Interviewer: A tyrosine on one of the target's helices sits between two helices of our 90-residue minibinder. The target is a pyridoxamine 5'-phosphate oxidase family protein from Chitinophagaceae.

Target sequence: MLGSLTQQQIDEVLFRNVTGRIGYHNGERVCIVPVSYAYNGEHVIAHSKEGTKITMMRKNPNVCFEVDEMTDMSNWSSVIAWGFYEEITAEKERYYAMKFLVSRLMHLTISETARIPHMEGRDTAEVYKPEVIRTIVFRINIEEKKGKFERTIL

Starting binder: NKVKSEIINVLSQLFFSLAFVVFFIEKGESSKNLKNLKKELKYVYKYLKELRKLLKKYGIEIEVIDNFDIKGVKKFADSVDKIIEELLDE

Structure prediction before any mutation:
Amino acid sequence: MLGSLTQQQIDEVLFRNVTGRIGYHNGERVCIVPVSYAYNGEHVIAHSKEGTKITMMRKNPNVCFEVDEMTDMSNWSSVIAWGFYEEITAEKERYYAMKFLVSRLMHLTISETARIPHMEGRDTAEVYKPEVIRTIVFRINIEEKKGKFERTIL
Amino acid sequence: NKVKSEIINVLSQLFFSLAFVVFFIEKGESSKNLKNLKKELKYVYKYLKELRKLLKKYGIEIEVIDNFDIKGVKKFADSVDKIIEELLDE
Repeated sequence: MLGSLTQQQIDEVLFRNVTGRIGYHNGERVCIVPVSYAYNGEHVIAHSKEGTKITMMRKNPNVCFEVDEMTDMSNWSSVIAWGFYEEITAEKERYYAMKFLVSRLMHLTISETARIPHMEGRDTAEVYKPEVIRTIVFRINIEEKKGKFERTIL
Repeated sequence: NKVKSEIINVLSQLFFSLAFVVFFIEKGESSKNLKNLKKELKYVYKYLKELRKLLKKYGIEIEVIDNFDIKGVKKFADSVDKIIEELLDE
């Protein structure tokens, strides 16, 4: 059976996951990359190091965000959210946003379905010199979200 | 300022390392998990050392992390909340 998720079901998918894909653009090229995130019921909150992704989103803040739960080709859910990039710049707000991200990671990674999320900047020598690498914390202000599913009928 | 911003960046790295420590402890004992746990604990102690160095400039001491579980990390994070409120509200 193919169908559309309710808004409550969409929120549940967003709450259950910590890895999604963000779509951004420069007017010519569309890019899609994985991001680690946390959903707070209103916003998608994520972090990134500086780079071309952040440069593009600063300039072209209209983005999309996708999360899926894929058991097999006949059993899946997919959520798409459309909105705009907003960088969190106040230092206290950055702290609490990062704390929220980490708290969600710890709770979800202990669950039965836990997977290790990719954390941008984790695998590099930047760990040695944190003052050199600024962590960008941002949110996606969601304007619209939709979801679809397929389920095997028994 | 730059020092305060650096404190936030070090805290971000520390919290992510703590989350990975909790994760690897919960996944159990395989050689891969123990190797990854050892690596993340090394990062935790490195970031704690750097954080203590930065906070010394403000005469601030941080709590010891009692346990590497959700409760222990939460207790530590709550103590850091108080430091952040004091540091960034002044």

What surrounds that tyrosine?

Designer: It is the target's Tyr95, flanked by charged Glu91, Lys92, Arg94 and Lys99. Beyond lie nonpolar Met98, Val102 and Met106, then long loops. The binder's helices 1 and 3 cover this stretch, while helix 2 reaches the loops. All structures and outcomes here are computed predictions, plausible but unconfirmed by measurement.

Interviewer: If the binder carried p.Leu88Glu and p.Asp89Tyr, would binding get stronger?

Designer: No, it is predicted to weaken greatly. Leu88 originally rests against the target's Glu91 and Lys92, and Asp89 forms a salt bridge with Lys92. The mutant has no reliable placement, but putting an acid beside Glu91 while removing that bridge could plausibly hurt.

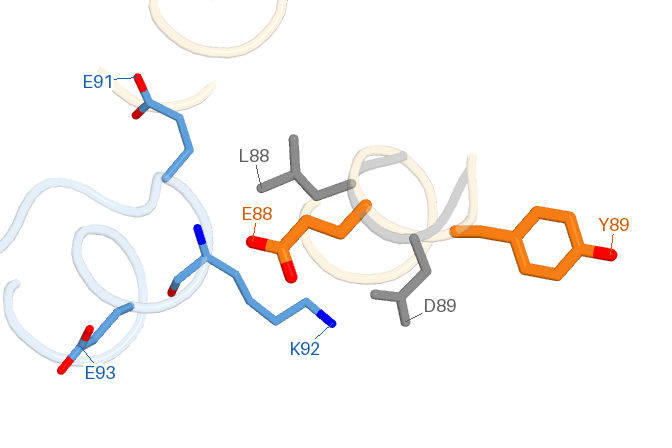
p.Leu88Glu and p.Asp89Tyr overlaid on the starting pose near Glu91 and Lys92, with old side chains gray, new ones orange and target residues blue. These views use one predicted model apiece and draw its polar contacts as dashes; the text follows the consensus of the predictions, so the two can differ.

Interviewer: What do p.Phe15Arg and p.Asp89Asn do to binding?

Designer: They weaken predicted binding severely, leaving the pose uncertain. Phe15 lies against the target's Tyr95 and Val102, where arginine would bring charge onto a greasy surface. Neutral asparagine also gives up the Lys92 salt bridge, so either could be responsible.

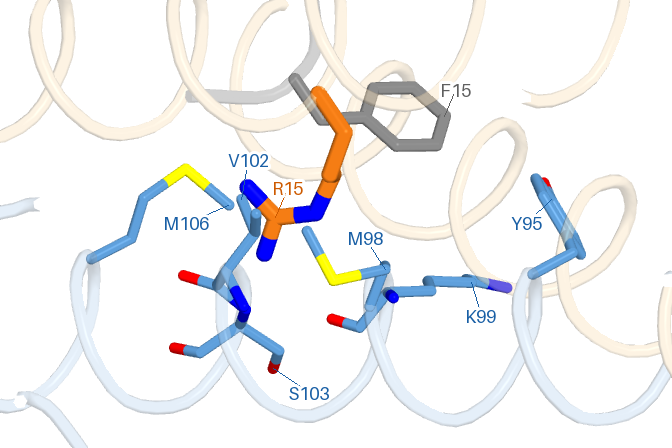
p.Phe15Arg overlaid on the starting pose near Tyr95, Lys99 and Val102.

Interviewer: Would p.Ser12Tyr with p.Phe16Val make the binder worse or better?

Designer: Much worse, by prediction, with no dependable pose. In helix 1, Ser12 touches the target's Met98, and Phe16 reaches His47, Met98, Val102, Leu105 and Met119. Tyrosine may crowd the first position, while short, branched valine may underfill the second.

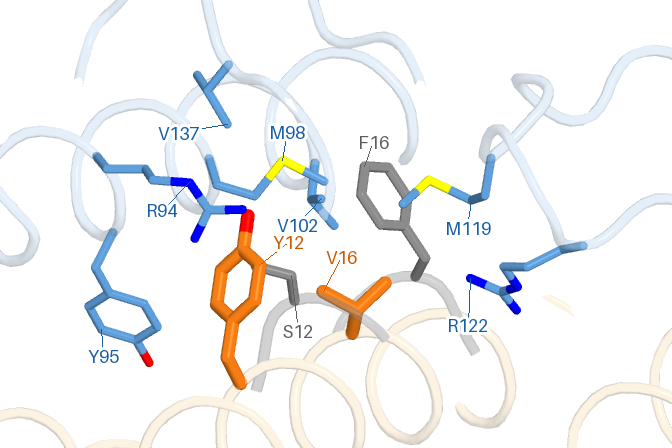
p.Ser12Tyr and p.Phe16Val near Met98, Val102 and Met119.

Interviewer: Would p.Phe16Tyr and p.Glu26Leu strengthen binding?

Designer: No, the model expects a steep decline and cannot settle on a pose. Tyrosine adds a hydroxyl to Phe16's largely nonpolar pocket, perhaps without a partner. Leucine replaces a glutamate lying against the target's Ile110, which sounds compatible, but their effects cannot be separated.

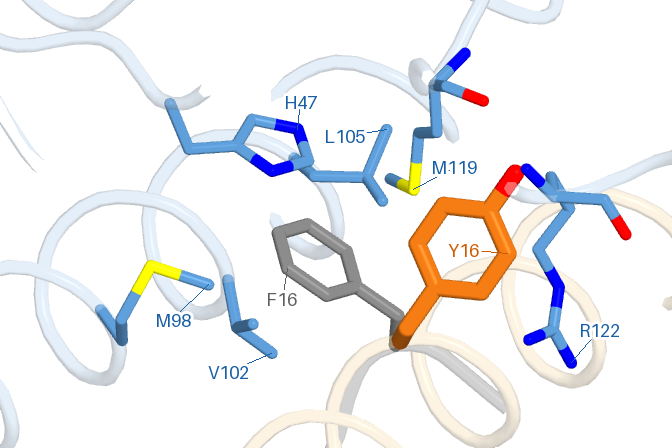
p.Phe16Tyr overlaid on the starting pose among His47, Met98, Val102 and Leu105.

Interviewer: How do p.Ile70Tyr and p.Glu85Lys, both in helix 3, affect binding?

Designer: They weaken it in the prediction. Tyr70 keeps isoleucine's contact with the target's Ile110 and adds Met106. Lys85 still touches Tyr96, but loses glutamate's hydrogen bond to it and the salt bridge to Lys92. Helix 1 also sheds contacts with Ile110, Ile116 and Met119. The charge reversal is a reasonable suspect.

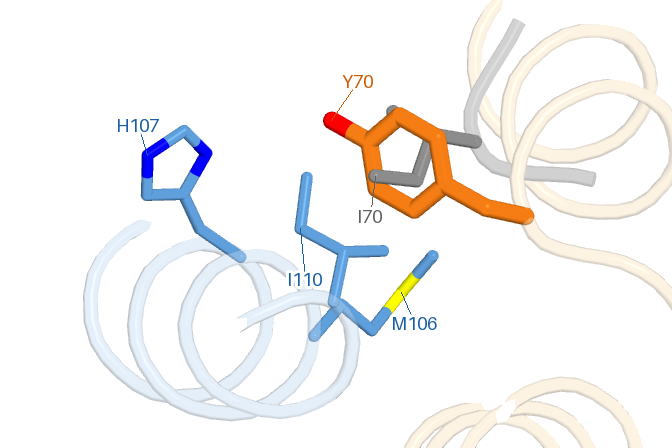
p.Ile70Tyr beside Met106, His107 and Ile110.

Interviewer: Is the binder worse or better with p.Phe16His and p.Glu26Asp?

Designer: Far worse, as modelled, and its position is unresolved. Histidine offers a more polar ring to the pocket around the target's Met98 and Val102, and aspartate has less reach than glutamate toward Ile110. Both might weaken the packing.

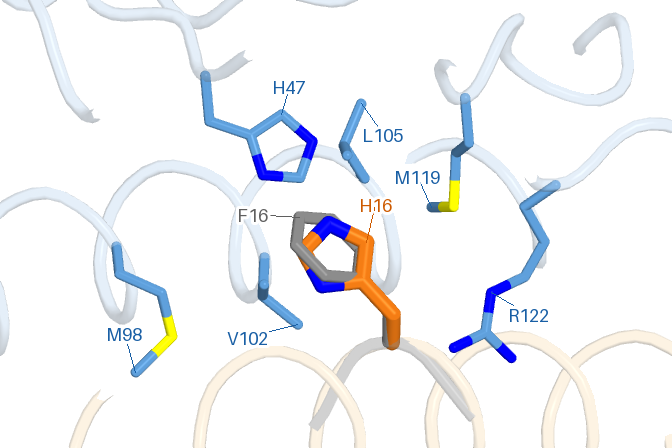
p.Phe16His among His47, Met98, Val102 and Leu105.

Interviewer: If it carried p.Val10Trp and p.Asp81Trp, would it bind more strongly?

Designer: No, predicted binding drops sharply, with no trustworthy pose. Val10 touches the target's Pro130, while Asp81 hydrogen-bonds to Tyr95 and pairs with Lys99. Tryptophan cannot replace that charge pairing, and either large ring may struggle to fit.

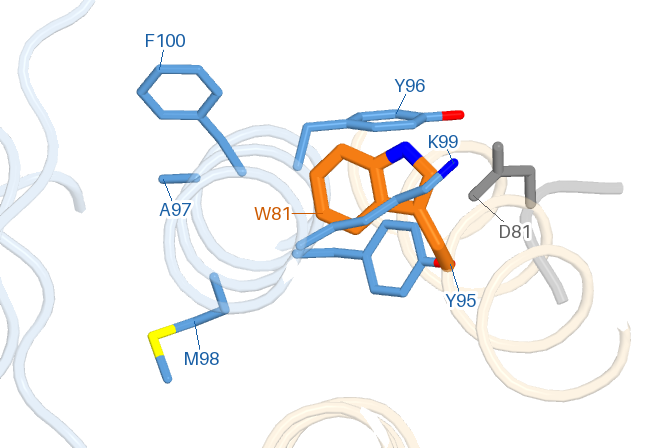
p.Asp81Trp overlaid on the starting pose near Tyr95, Tyr96 and Lys99.

Interviewer: What do p.Ser12Val and p.Phe23Gln do?

Designer: Nothing notable; predicted binding holds steady. Val12 keeps the target's Met98 and adds Thr135. Phe23 covers Thr109, Ala114 and Ile116, whereas Gln23 only grazes Thr109 and Ile110, and the binder's Phe20 and Phe24 lose Ile116. Gains and losses may cancel. The starting binder remains the best design so far.

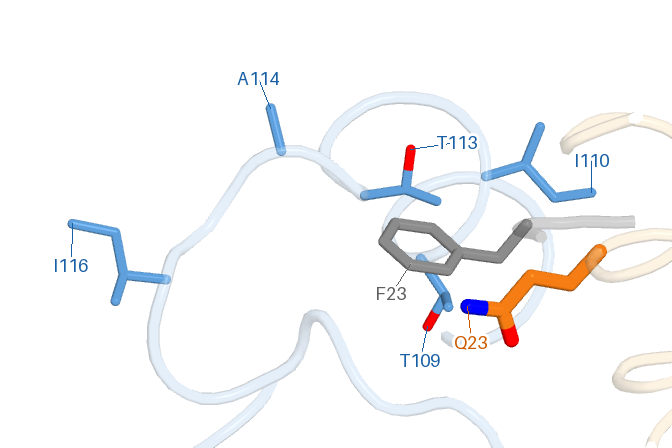
p.Phe23Gln near Thr109, Ile110, Ala114 and Ile116.

Interviewer: Would p.Asp78Pro and p.Asp81Leu make it worse or better?

Designer: Much worse, the model suggests, without a credible pose. Both aspartates form salt bridges with the target's Lys99, and Asp81 also hydrogen-bonds to Tyr95. Neither replacement side chain can do those jobs, and proline may distort helix 3.

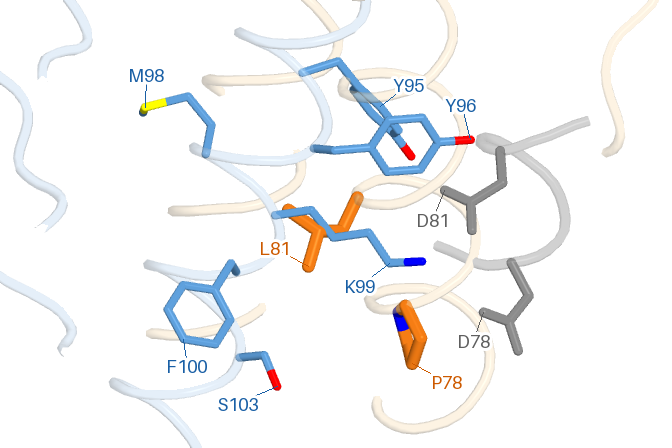
p.Asp78Pro and p.Asp81Leu overlaid on the starting pose near Tyr95 and Lys99.

Interviewer: With p.Phe16Leu and p.Glu26Lys, would binding get stronger?

Designer: Yes, it is predicted to strengthen. Leu16 retains the target's His47, Met98 and Val102 but gives up Leu105 and Met119. Lys26 touches Ile110, as glutamate does. Elsewhere, the binder's Ile8 gains Glu91, Ser12 gains Thr135 and Phe15 gains Lys99. Leucine, longer than valine and without the polar groups of tyrosine or histidine, may seat the helix better, though Lys26 could contribute. Both mutations carry forward in the best design so far.

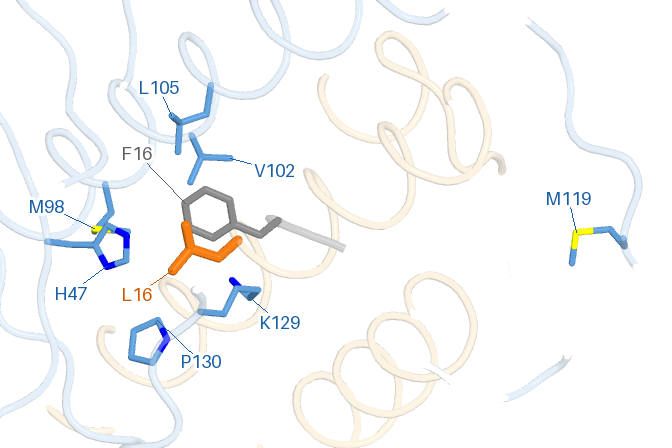
p.Phe16Leu among His47, Met98, Val102 and Leu105.

Interviewer: What does adding p.Phe20Tyr and p.Glu40Asn do?

Designer: It greatly weakens modelled binding. Neither original residue has a stable target contact in the best design so far. Tyr20 just brushes the target's Ser36 and His47, and Asn40 finds no lasting partner. The binder shifts, and although its Lys42 gains Tyr128, Ala77 and Val80 lose Tyr95, and Phe15 loses Lys99. The local contacts don't explain that shift.

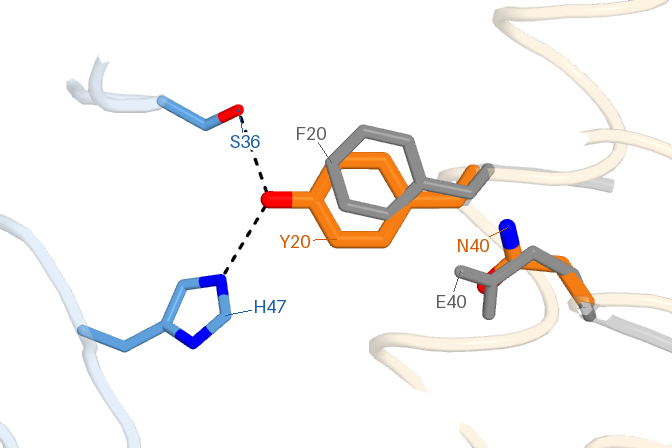
p.Phe20Tyr and p.Glu40Asn with Ser36 and His47, the earlier binder overlaid on the new pose.

Interviewer: Would p.Phe23Gln with p.Lys27Leu make the binder worse or better?

Designer: Better, in the prediction. Phe23 touches only the target's Thr109 in this background. The binder repositions, and Gln23 hydrogen-bonds to the backbone of Leu105, Met106 and Leu108 while touching Ile110. Lys27 has no steady partner, but Leu27 lies along Ile110, Ser111 and Glu112. The binder's Lys26 trades Ile110 for a hydrogen bond to Met106's backbone.

Glutamine's amide suits exposed backbone at a helix end. It makes no such bonds in the mutant with p.Ser12Val, so it may depend on its neighbors. Both mutations join the best design so far.

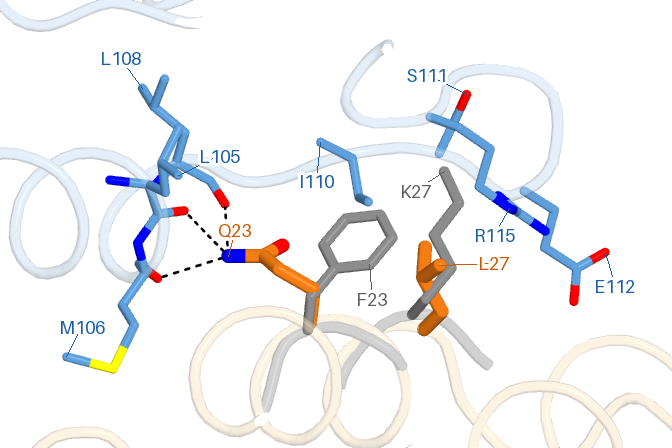
p.Phe23Gln and p.Lys27Leu near Leu105, Met106, Leu108 and Ile110, the earlier binder overlaid on the new pose.

Interviewer: Would adding p.Gln13Glu and p.Phe20Tyr strengthen binding?

Designer: No, it is expected to weaken substantially. Glu13 keeps glutamine's hydrogen bond to the target's Thr135 and gains a salt bridge with Arg122. Tyr20 keeps phenylalanine's Ile116 contact and adds His118. However, the binder's Ile8 loses Glu91 and Arg94, and Asn9 loses its packing against Ile133. Local gains may come at the expense of the start of helix 1.

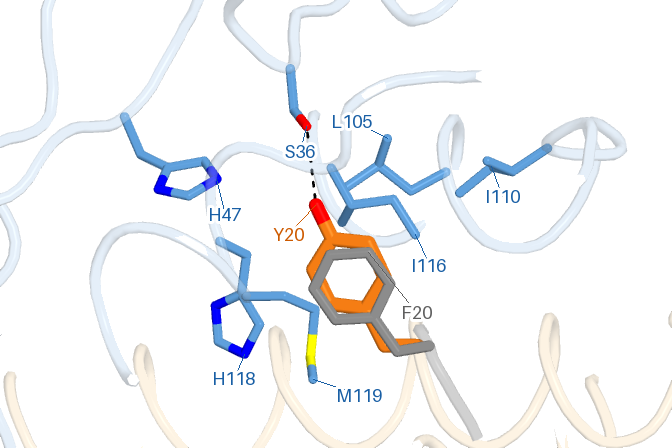
p.Phe20Tyr near Ile116, His118 and Met119.

Interviewer: What do p.Asn9Gln and p.Tyr43Lys do to binding?

Designer: They weaken it drastically in the model, and no convincing pose emerges. Asn9 hydrogen-bonds to the target's Arg94 and the backbone of Ile133 and Thr135, a network that longer glutamine may overshoot. Tyr43, in helix 2, lies against Arg122 and bonds to its backbone; lysine there could repel the arginine.

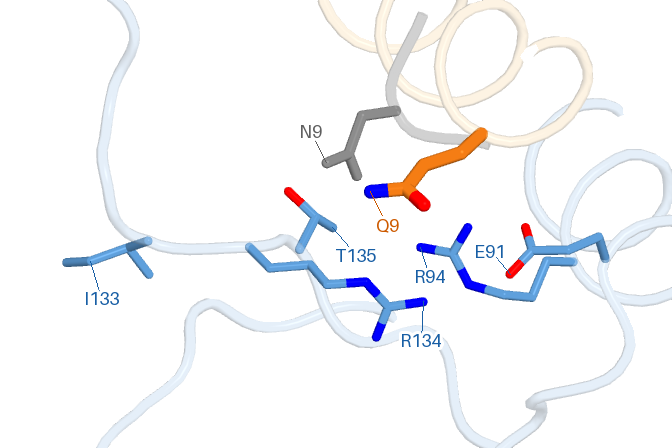
p.Asn9Gln near Arg94, Ile133 and Thr135.

Interviewer: Would p.Phe20Tyr with p.Ile84Val be worse or better?

Designer: Neither, as predicted, so they are not kept. Tyr20 retains the target's Ile116, touches Met119 and hydrogen-bonds to the backbone of Pro117 and Met119. Val84 contacts Tyr95 as isoleucine does, while the binder's Asn9 loses its bond to Thr135. Tyr20 seems tolerable here, which points tentatively to Glu13 as the problem in that earlier pairing.

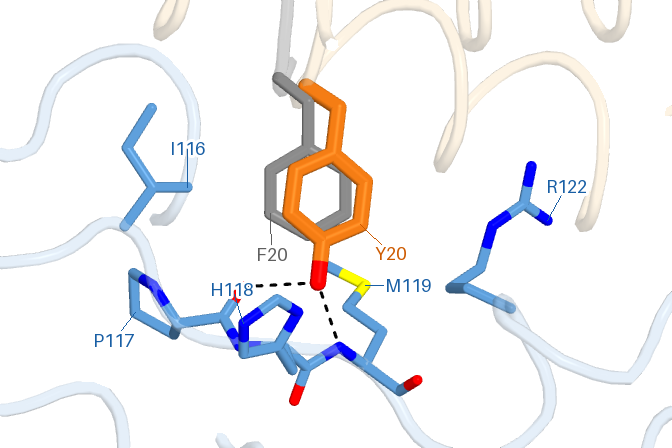
p.Phe20Tyr near Ile116, Pro117 and Met119.

Interviewer: Which design comes out best overall?

Designer: The one carrying p.Phe16Leu, p.Phe23Gln, p.Glu26Lys and p.Lys27Leu. It has a confidently modelled interface and is predicted to bind far better than the starting binder.

Final sequence: NKVKSEIINVLSQLFLSLAFVVQFIKLGESSKNLKNLKKELKYVYKYLKELRKLLKKYGIEIEVIDNFDIKGVKKFADSVDKIIEELLDE

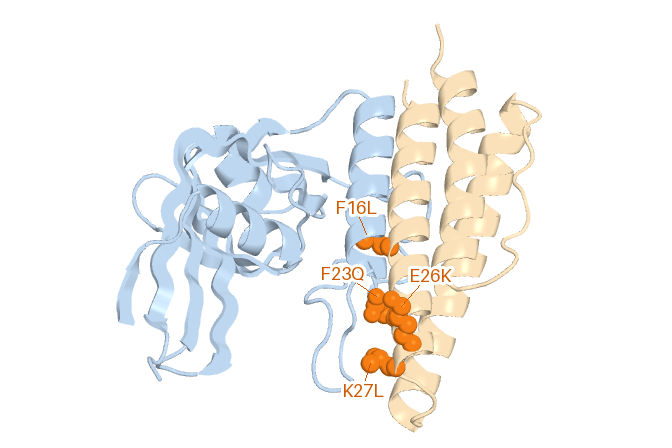
The final complex, with the target pale blue, the binder pale orange and side chains that differ from the start as orange spheres.

Interviewer: What does this target want from a binder?

Designer: The predictions favor nonpolar binder residues at 8, 11, 15, 80 and 84 around the target's Tyr95, with leucine at 16 against Met98 and Val102. Acids at binder positions 78 and 81 meet Lys99, and those at 85 and 89 meet Lys92. The target's loops suit hydrogen bonding from Asn9, Gln23 and Tyr43, with Lys26 reaching Met106's backbone and Leu27 covering Ile110.

Since the mutations come in pairs, individual blame stays uncertain. Still, the predictions argue against removing those acids, putting charge at 15 or polar rings at 16, lengthening Asn9, or forcing large aromatics into 10, 12 or 81.